User: Two sequences to work from. The target is an alcohol dehydrogenase catalytic domain-containing protein from Methanomassiliicoccus luminyensis, possibly one domain of it: MMRSTAGEIPRPRSAGTMKALVAYPPNRGSVVLEERPIPSPGPGQALLSVVRVGIDGTDMEIGEGVYGAPPEGERGLIIGHEALARVEEVGGGVTNVKAGDLVVPTVRRPCPENCINCRSGEMDRCRTGHYREHGIHMLHGFAAEKGLTDAKYLVKA
The binder is a 77-residue minibinder, our first parent sequence: MELEEEIRELLEEFRDEGFEDIAEDVEEDYDRNREIFESKRSKYGGVVFDLPFSNENKKLPPLSEKLAEIIIKYFFR
Where do they meet?

Model: Mostly along the target's strand V50 to I55, with L21, L33, V31, M60 and the A143 to E145 loop around it. The binder's strand 1 pairs with that strand through backbone hydrogen bonds from F49, L51 and F53. F53 also packs on V50, V53, A143, A144 and E145. From helix 3, I72 covers V31, V32 and L33, while F75 and F76 reach M60. Structures and binding effects alike are a computer model's reasoned guesses; none has been measured.

User: Start with A68E/F76Y, both on helix 3. We would like to know whether this variant should be considered a downgrade from the parent sequence.

Model: Yes, a large predicted downgrade, so the parent stays. In the parent, A68 lies lightly against L21 and L33, and F76 packs on V31, I55, D59, M60 and I79. The model doesn't settle on a reliable placement for the variant, so its contacts can't explain the result. One inference is that a charged E68 suits those leucines poorly.

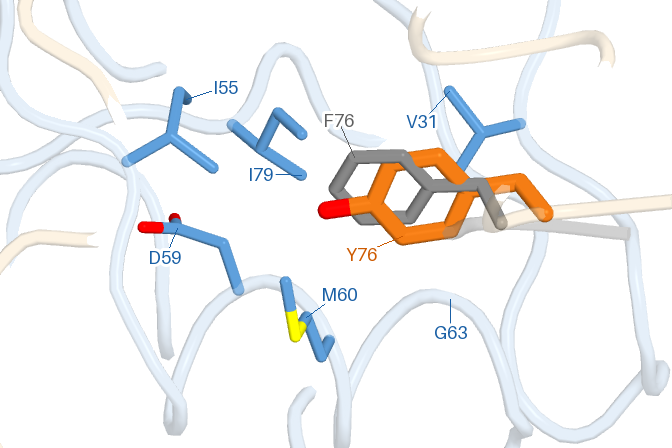
Close-up of F76Y near V31, I55, D59, M60, G63 and I79, with the old side chain gray, the new one orange and the target blue. Each close-up shows one of several predicted models, with close polar atoms joined by dashes; a bond that most other predictions lack is treated as absent in the text.

User: Is P52L/F75V a neutral change as far as binding goes? P52 is in strand 1, F75 on helix 3.

Model: No, it's predicted to be detrimental, and the parent is kept. L52 packs on R52 of the target, where P52 only grazed V51 and R52, and the binder's D50 gains a salt bridge with R52. V75 still packs on M60, but V47 lets go of it. Valine is smaller than phenylalanine, so poorer cover of M60 may be the cost, though the two substitutions aren't separated.

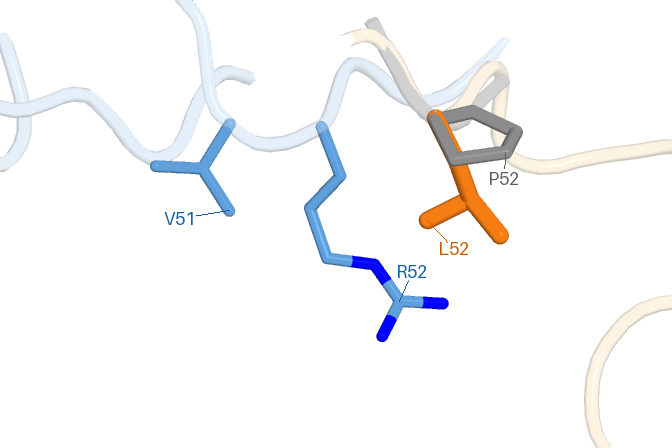
Close-up of P52L beside target residues V51 and R52.

User: Which better describes F53Y/R77E, a stronger binder than the parent sequence or a weaker one? F53 follows strand 1, and R77 is the last residue.

Model: A much weaker one, by prediction; the parent stands. Y53 merely brushes S49, V50 and V51, losing the packing of F53 and its backbone hydrogen bond with V51. R77's side chain had hydrogen-bonded to the backbone of V31, whereas E77 makes no lasting contact. The salt bridge from K43 to E64 goes too. Lost hydrophobic packing at 53 is a likely contributor, but E77 may share the blame.

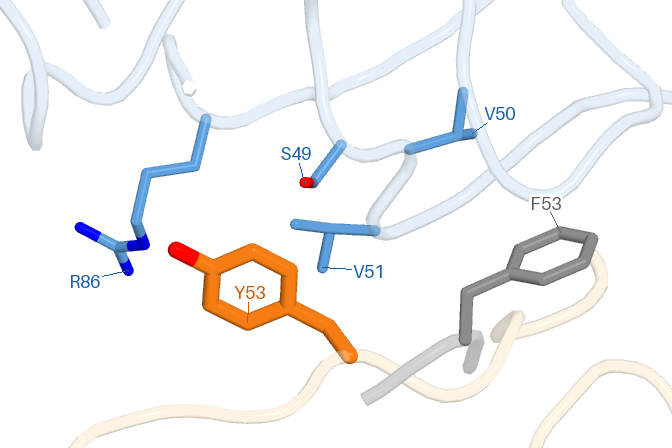
Close-up of F53Y near S49, V50, V51 and R86, with the old binder laid onto the new pose.

User: Characterise the binding outcome of F49I/R77Y, in strand 1 and at the C-terminus.

Model: Impaired binding is predicted, so neither substitution is carried forward. I49 keeps the backbone hydrogen bond with I55 that F49 made. Y77, however, loses the side-chain hydrogen bond to the backbone of V31 and just skims G29. That lost polar contact is the clearest visible difference, although the pair doesn't isolate it.

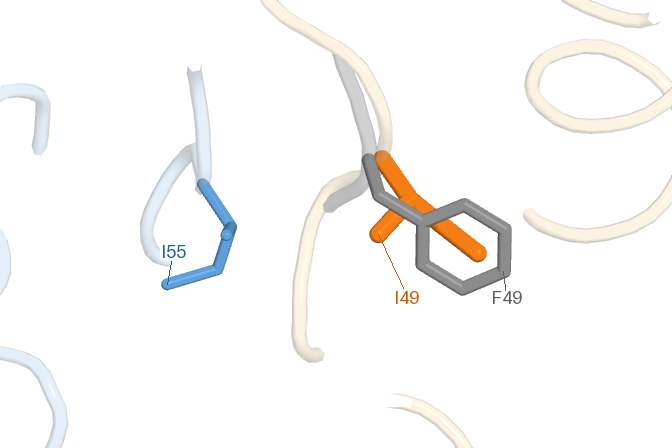
Close-up of F49I beside target residue I55.

User: Imagine a binder that differs from the parent sequence only by V47L/P52K/F53A. How would its affinity compare?

Model: Much lower affinity is expected, and the parent remains. The binder shifts on the target, and none of the three new side chains keeps a steady contact. V47 had packed on M60, and F53 on V50, V53 and the A143 to E145 loop. The backbone bonds from F49 to I55 and from F53 to V51 also disappear. A68 gains packing on L33, and F75 on I55. Alanine is probably too small to replace F53's packing, but three changes at once leave the shares unclear.

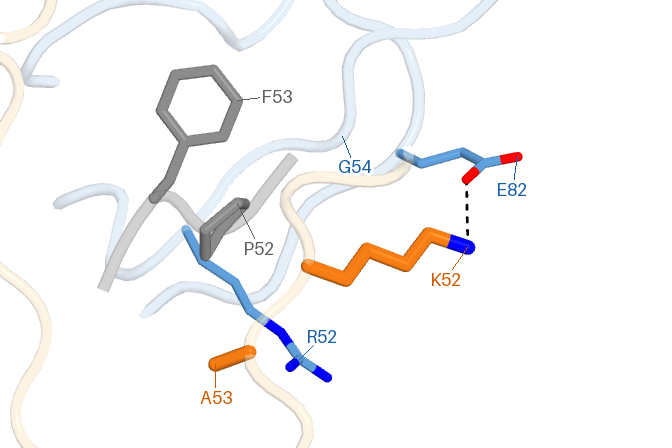
Close-up of F53A and P52K near R52, G54 and E82, with the old binder laid onto the new pose.

User: Should the F53L/F76I variant be considered a downgrade from the parent sequence?

Model: Yes, a large one in the predictions; the parent is unchanged. L53 only grazes V51 and R52. I76 still packs on V31 but gives up I55, D59, M60 and I79. Nearby, L51 loses I55 and I72 loses L33. Reduced hydrophobic contact at both positions fits the result, without showing which matters more.

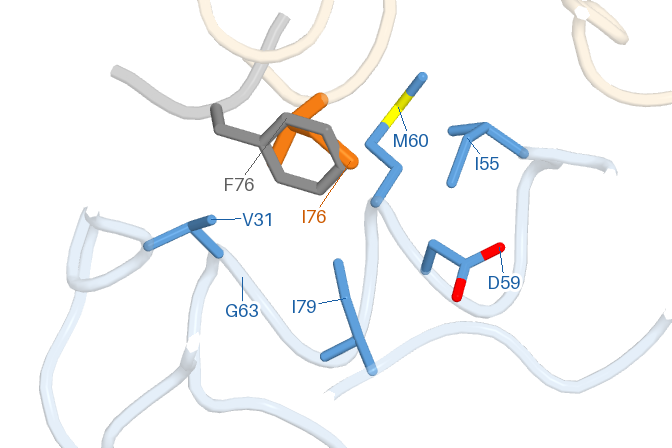
Close-up of F76I near V31, I55, D59, M60, G63 and I79.

User: Is F76L/R77N, at the end of helix 3 and the residue after it, a neutral change for binding?

Model: No, it's predicted to be beneficial, and F76L/R77N becomes the new parent sequence. L76 keeps V31, I55, D59 and M60, losing only I79. N77 packs on G29 and V31, and its side chain hydrogen-bonds to the backbone of both. I72 also gains L21, while K43 loses its salt bridge with E64. A small, uncharged polar side chain plausibly suits the exposed backbone here, but L76 may contribute as well.

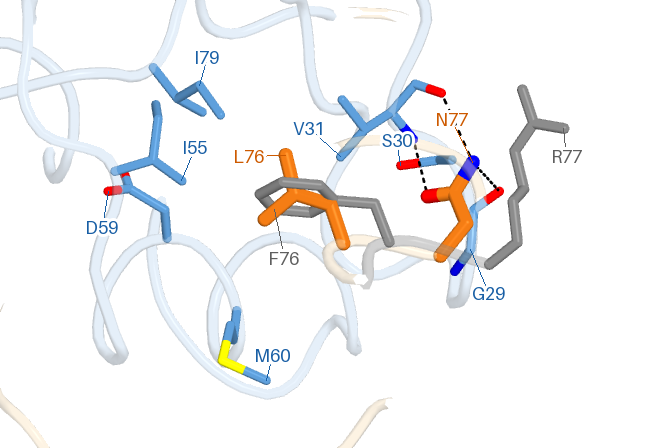
Close-up of F76L and R77N near G29, S30, V31, I55, D59, M60 and I79.

User: From this new parent, is G45A/N77F a stronger binder or a weaker one? G45 sits in the loop before strand 1.

Model: Far weaker, according to the model, so N77 stays. F77 still packs on G29 but loses the hydrogen bonds to the backbone of G29 and V31, which its side chain cannot make. A45 loses a slight touch on G57. D50 gains a salt bridge with R52, evidently without compensating. The missing polar contacts at 77 are a reasonable suspect, with G45A unresolved.

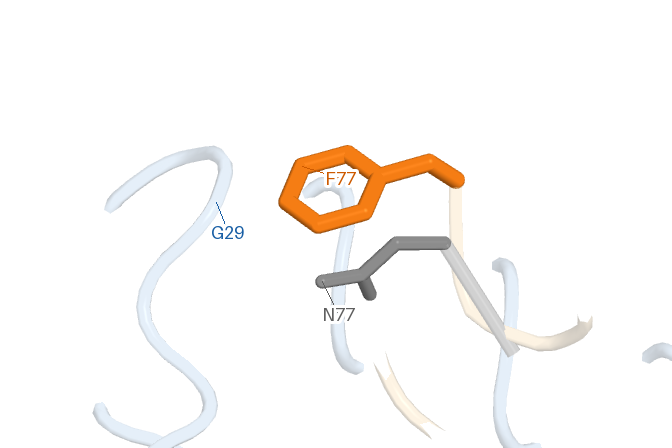
Close-up of N77F beside target residue G29, with the old binder laid onto the new pose.

User: Characterise the binding outcome of F53Y/A68K.

Model: Impaired binding is predicted, and the parent holds. This time Y53 keeps all of F53's contacts, and its side chain adds hydrogen bonds to the backbone of A143 and A144. K68 moves from L33 to L21, while L51 and I72 both lose L21. Several salt bridges appear, including D25 with R52 and E65 with K19. The contacts don't clearly account for the drop; a charged lysine against L21 is one possible cause.

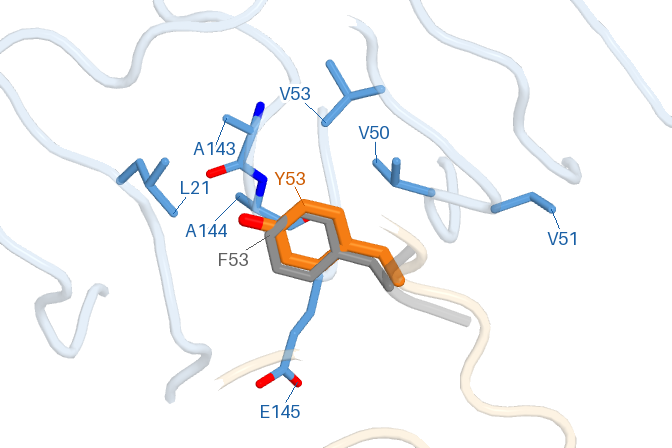
Close-up of F53Y near L21, V50, V51, V53, A143, A144 and E145.

User: Imagine the parent sequence with only F53K/L76A changed. How would its affinity compare?

Model: Much lower, by prediction, and both substitutions are dropped. F53 and L76 each pack on a broad patch, L76 on V31, I55, D59 and M60. The variant has no dependable modelled placement, so there are no new contacts to read. Still, a charged K53 and a tiny A76 would both be expected to sacrifice hydrophobic packing.

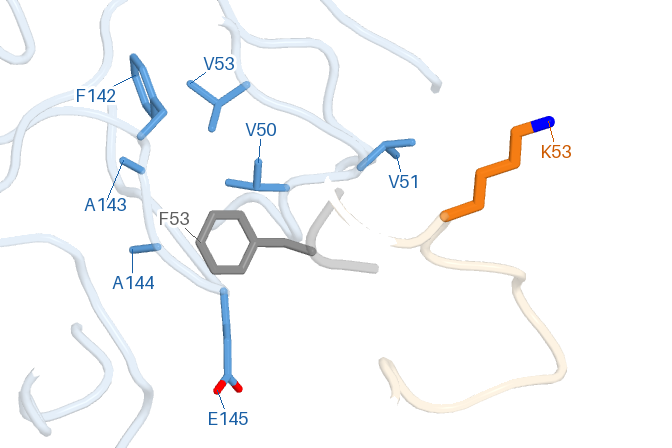
Close-up of F53K near V50, V51, V53, F142, A143, A144 and E145, with the variant laid onto the earlier design's pose.

User: Should F49M/D50A, two neighbours in strand 1, be considered a downgrade?

Model: No, an upgrade in the predictions, and F49M/D50A joins the parent sequence. M49 retains the backbone hydrogen bond with I55. A50 only lightly touches R52, V53 and G54, where D50 had packed on R52. Elsewhere, D25 forms a salt bridge with R52, V47 packs on G54, and F75 reaches D56. The new charge pairing at R52 may help, but the separate effects of M49 and A50 are unknown.

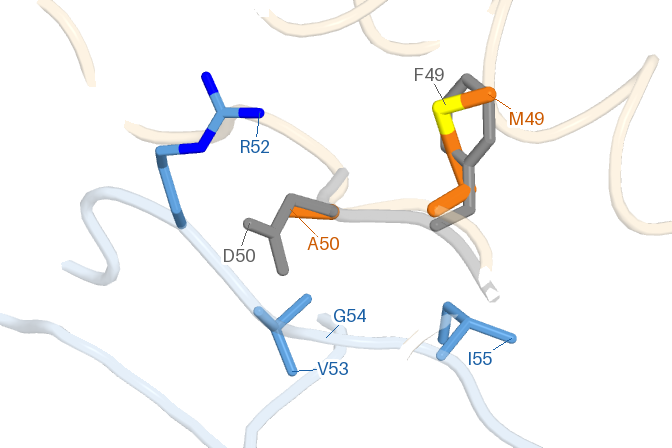
Close-up of F49M and D50A near R52, V53, G54 and I55.

User: Is D25E/P61R/E65K a neutral change? D25 is on helix 2, the other two on helix 3.

Model: No, it's predicted to be beneficial, and all three substitutions enter the parent sequence. E25 keeps the salt bridge with R52. P61 had no steady contact, but R61 packs on E145 and forms a salt bridge with it. E65 sat near E145, like charge against like; K65 still packs on K19 and L33, though now close to the positive K19. More positive charge facing E145 is a plausible reason, without a ranking of the three.

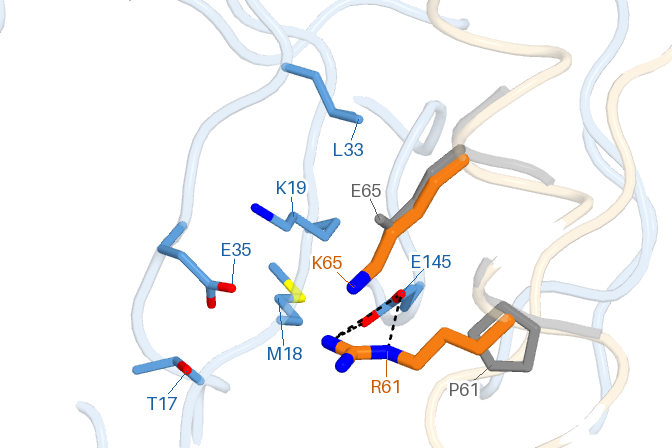
Close-up of E65K and P61R near T17, M18, K19, L33, E35 and E145.

User: Which describes V47T/F53M better, a stronger binder or a weaker one?

Model: Neither; roughly equivalent binding is predicted, and the parent is retained. T47 still packs on G54 and adds a hydrogen bond to E82. M53 keeps V50, V53, A144 and the backbone bond with V51, but loses L21, A143 and E145. The gain and the loss may offset each other. Methionine is at least a flexible, hydrophobic stand-in here.

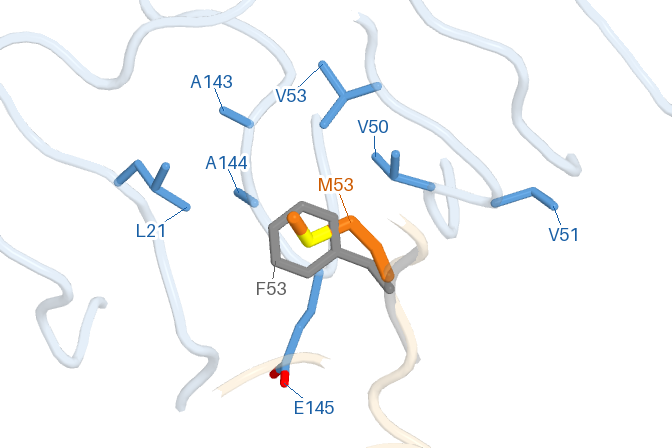
Close-up of F53M near L21, V50, V51, V53, A143, A144 and E145.

User: Characterise the binding outcome of E5R/I71V, on helices 1 and 3.

Model: Essentially unchanged binding is predicted, and the parent stays. Residue 5 has no steady target contact before or after. V71 touches I55 as faintly as I71 did. L51 picks up packing on L21, a small rearrangement. Both positions lie at or beyond the edge of the interface, which probably explains the small effect.

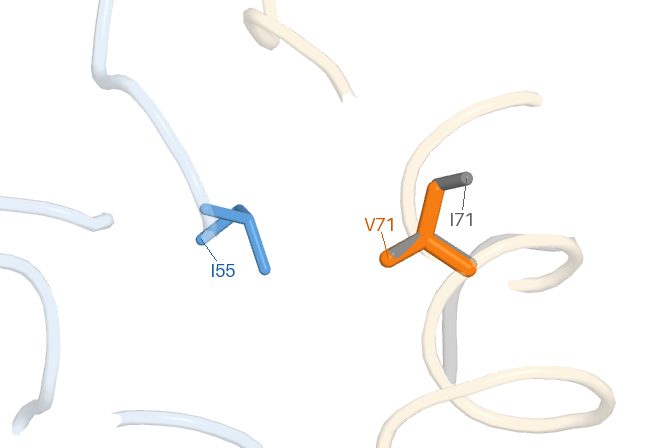
Close-up of I71V beside target residue I55.

User: Imagine the parent sequence altered only by S42D/F53I. How would its affinity compare?

Model: Lower affinity is predicted, so S42 and F53 remain. D42 packs on G57 and M60 but sits close to E61, another negative charge. I53 holds V50, V53, E145 and the backbone bond with V51, losing L21, A143 and A144. N55 also loses its hydrogen bonds to T17 and E145. Charge repulsion at 42 and thinner packing at 53 could each contribute.

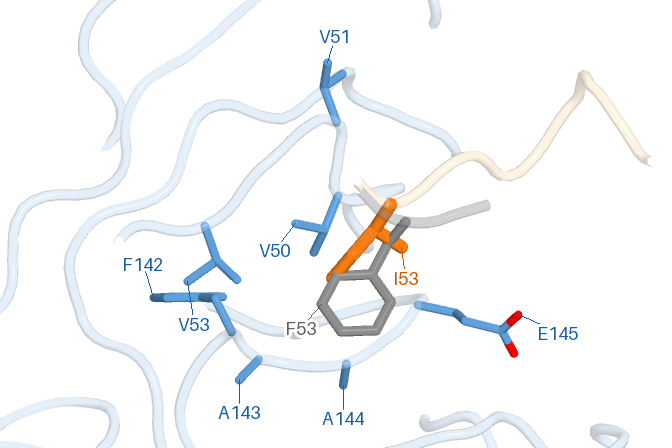
Close-up of F53I near V50, V51, V53, F142, A143, A144 and E145.

User: Should I22L/R61Y, on helices 2 and 3, be considered a downgrade?

Model: Yes, a large predicted one, and the parent is kept. Y61 still packs on E145 and hydrogen-bonds to it, but cannot replace R61's salt bridge because it lacks the positive charge. L22 touches R52 more loosely than I22 did. E56 also loses its salt bridge with K146. Lost charge pairing is a fair inference, with I22L's share unknown.

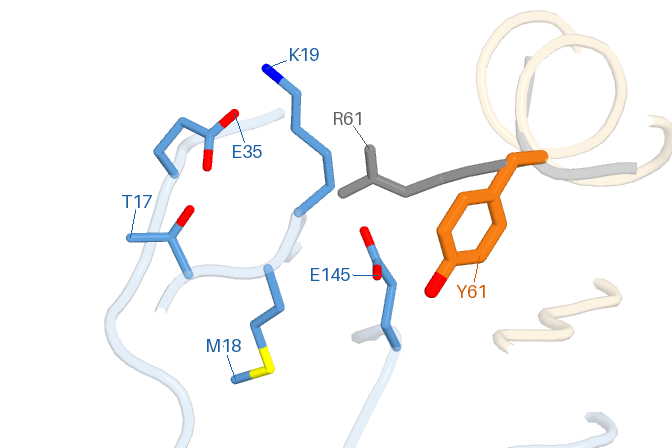
Close-up of R61Y near T17, M18, K19, E35 and E145.

User: Is M49E/F75L a neutral change?

Model: No, it's predicted to be strongly detrimental, and the parent stands. E49 loses the backbone bond with I55 and barely meets V53 and G54, although V47 forms a backbone bond with I55 instead. L75 keeps M60 but drops I55 and D56. A charge among hydrophobic neighbours at 49 and a smaller side chain at 75 may both hurt.

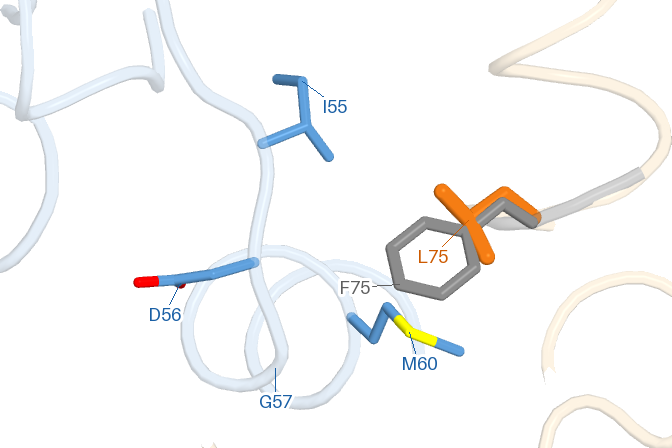
Close-up of F75L near I55, D56, G57 and M60.

User: Last, is R41V/S54L a stronger binder or a weaker one? Both positions are in loops.

Model: A weaker one, by prediction, so neither is adopted. V41 grazes M60 just as R41 did. S54 lightly touched E145; L54 makes no steady contact. N55 loses T17 and K146, and E56 loses its salt bridge with K146. Leucine offers E145 no polar partner, which may matter, but the pair leaves this open.

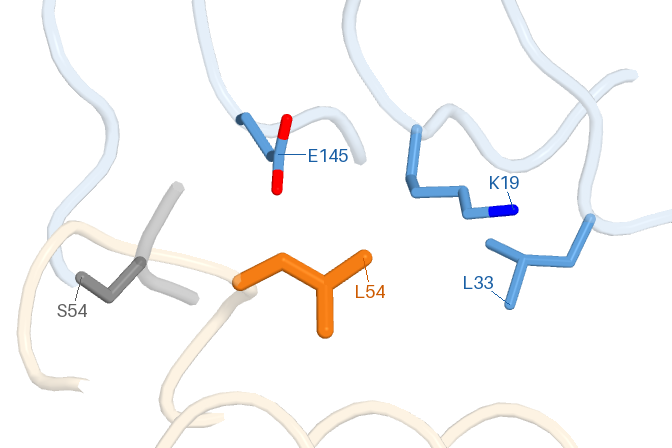
Close-up of S54L near K19, L33 and E145.

User: Which sequence is best overall, then?

Model: The parent that came out of D25E/P61R/E65K, which also carries F76L/R77N and F49M/D50A. It is predicted to bind far better than the starting design: MELEEEIRELLEEFRDEGFEDIAEEVEEDYDRNREIFESKRSKYGGVVMALPFSNENKKLRPLSKKLAEIIIKYFLN

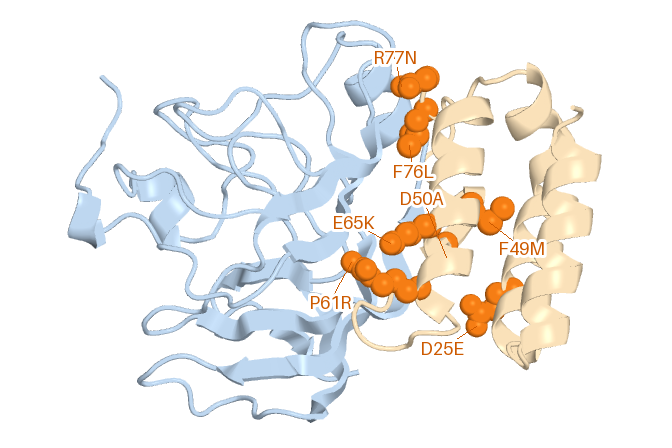
The whole final complex, with the target pale blue, the binder pale orange and the side chains that differ from the start as orange spheres.

User: What does this target want from a binder?

Model: The predictions favor a strand paired with V51 to I55 and flanked by hydrophobic side chains. At 53, phenylalanine is the safest choice. Methionine held level alongside V47T, while every variant with tyrosine, leucine, isoleucine, alanine or lysine there did worse, always with other changes present.

On helix 3, keep I72 over V31, V32 and L33, and F75 over I55 and M60; valine and leucine at 75 both appeared in weaker variants. Leucine fits at 76, whereas tyrosine, isoleucine and alanine came with losses. At 77, asparagine's hydrogen bonds to the target's backbone look useful, and glutamate, tyrosine and phenylalanine did not replace them.

Charge should be matched: an acid at 25 for R52, and arginine at 61 for E145. K65 arrived in the same improvement as R61, so its own value is unproven. In strand 1, M49 with A50 is favored, and E49 is best avoided. So are a negative charge at 42 near E61 and charged residues at 68 near L21 and L33. Because nearly all these substitutions were modelled in groups, each is a lead to test singly, not a settled rule.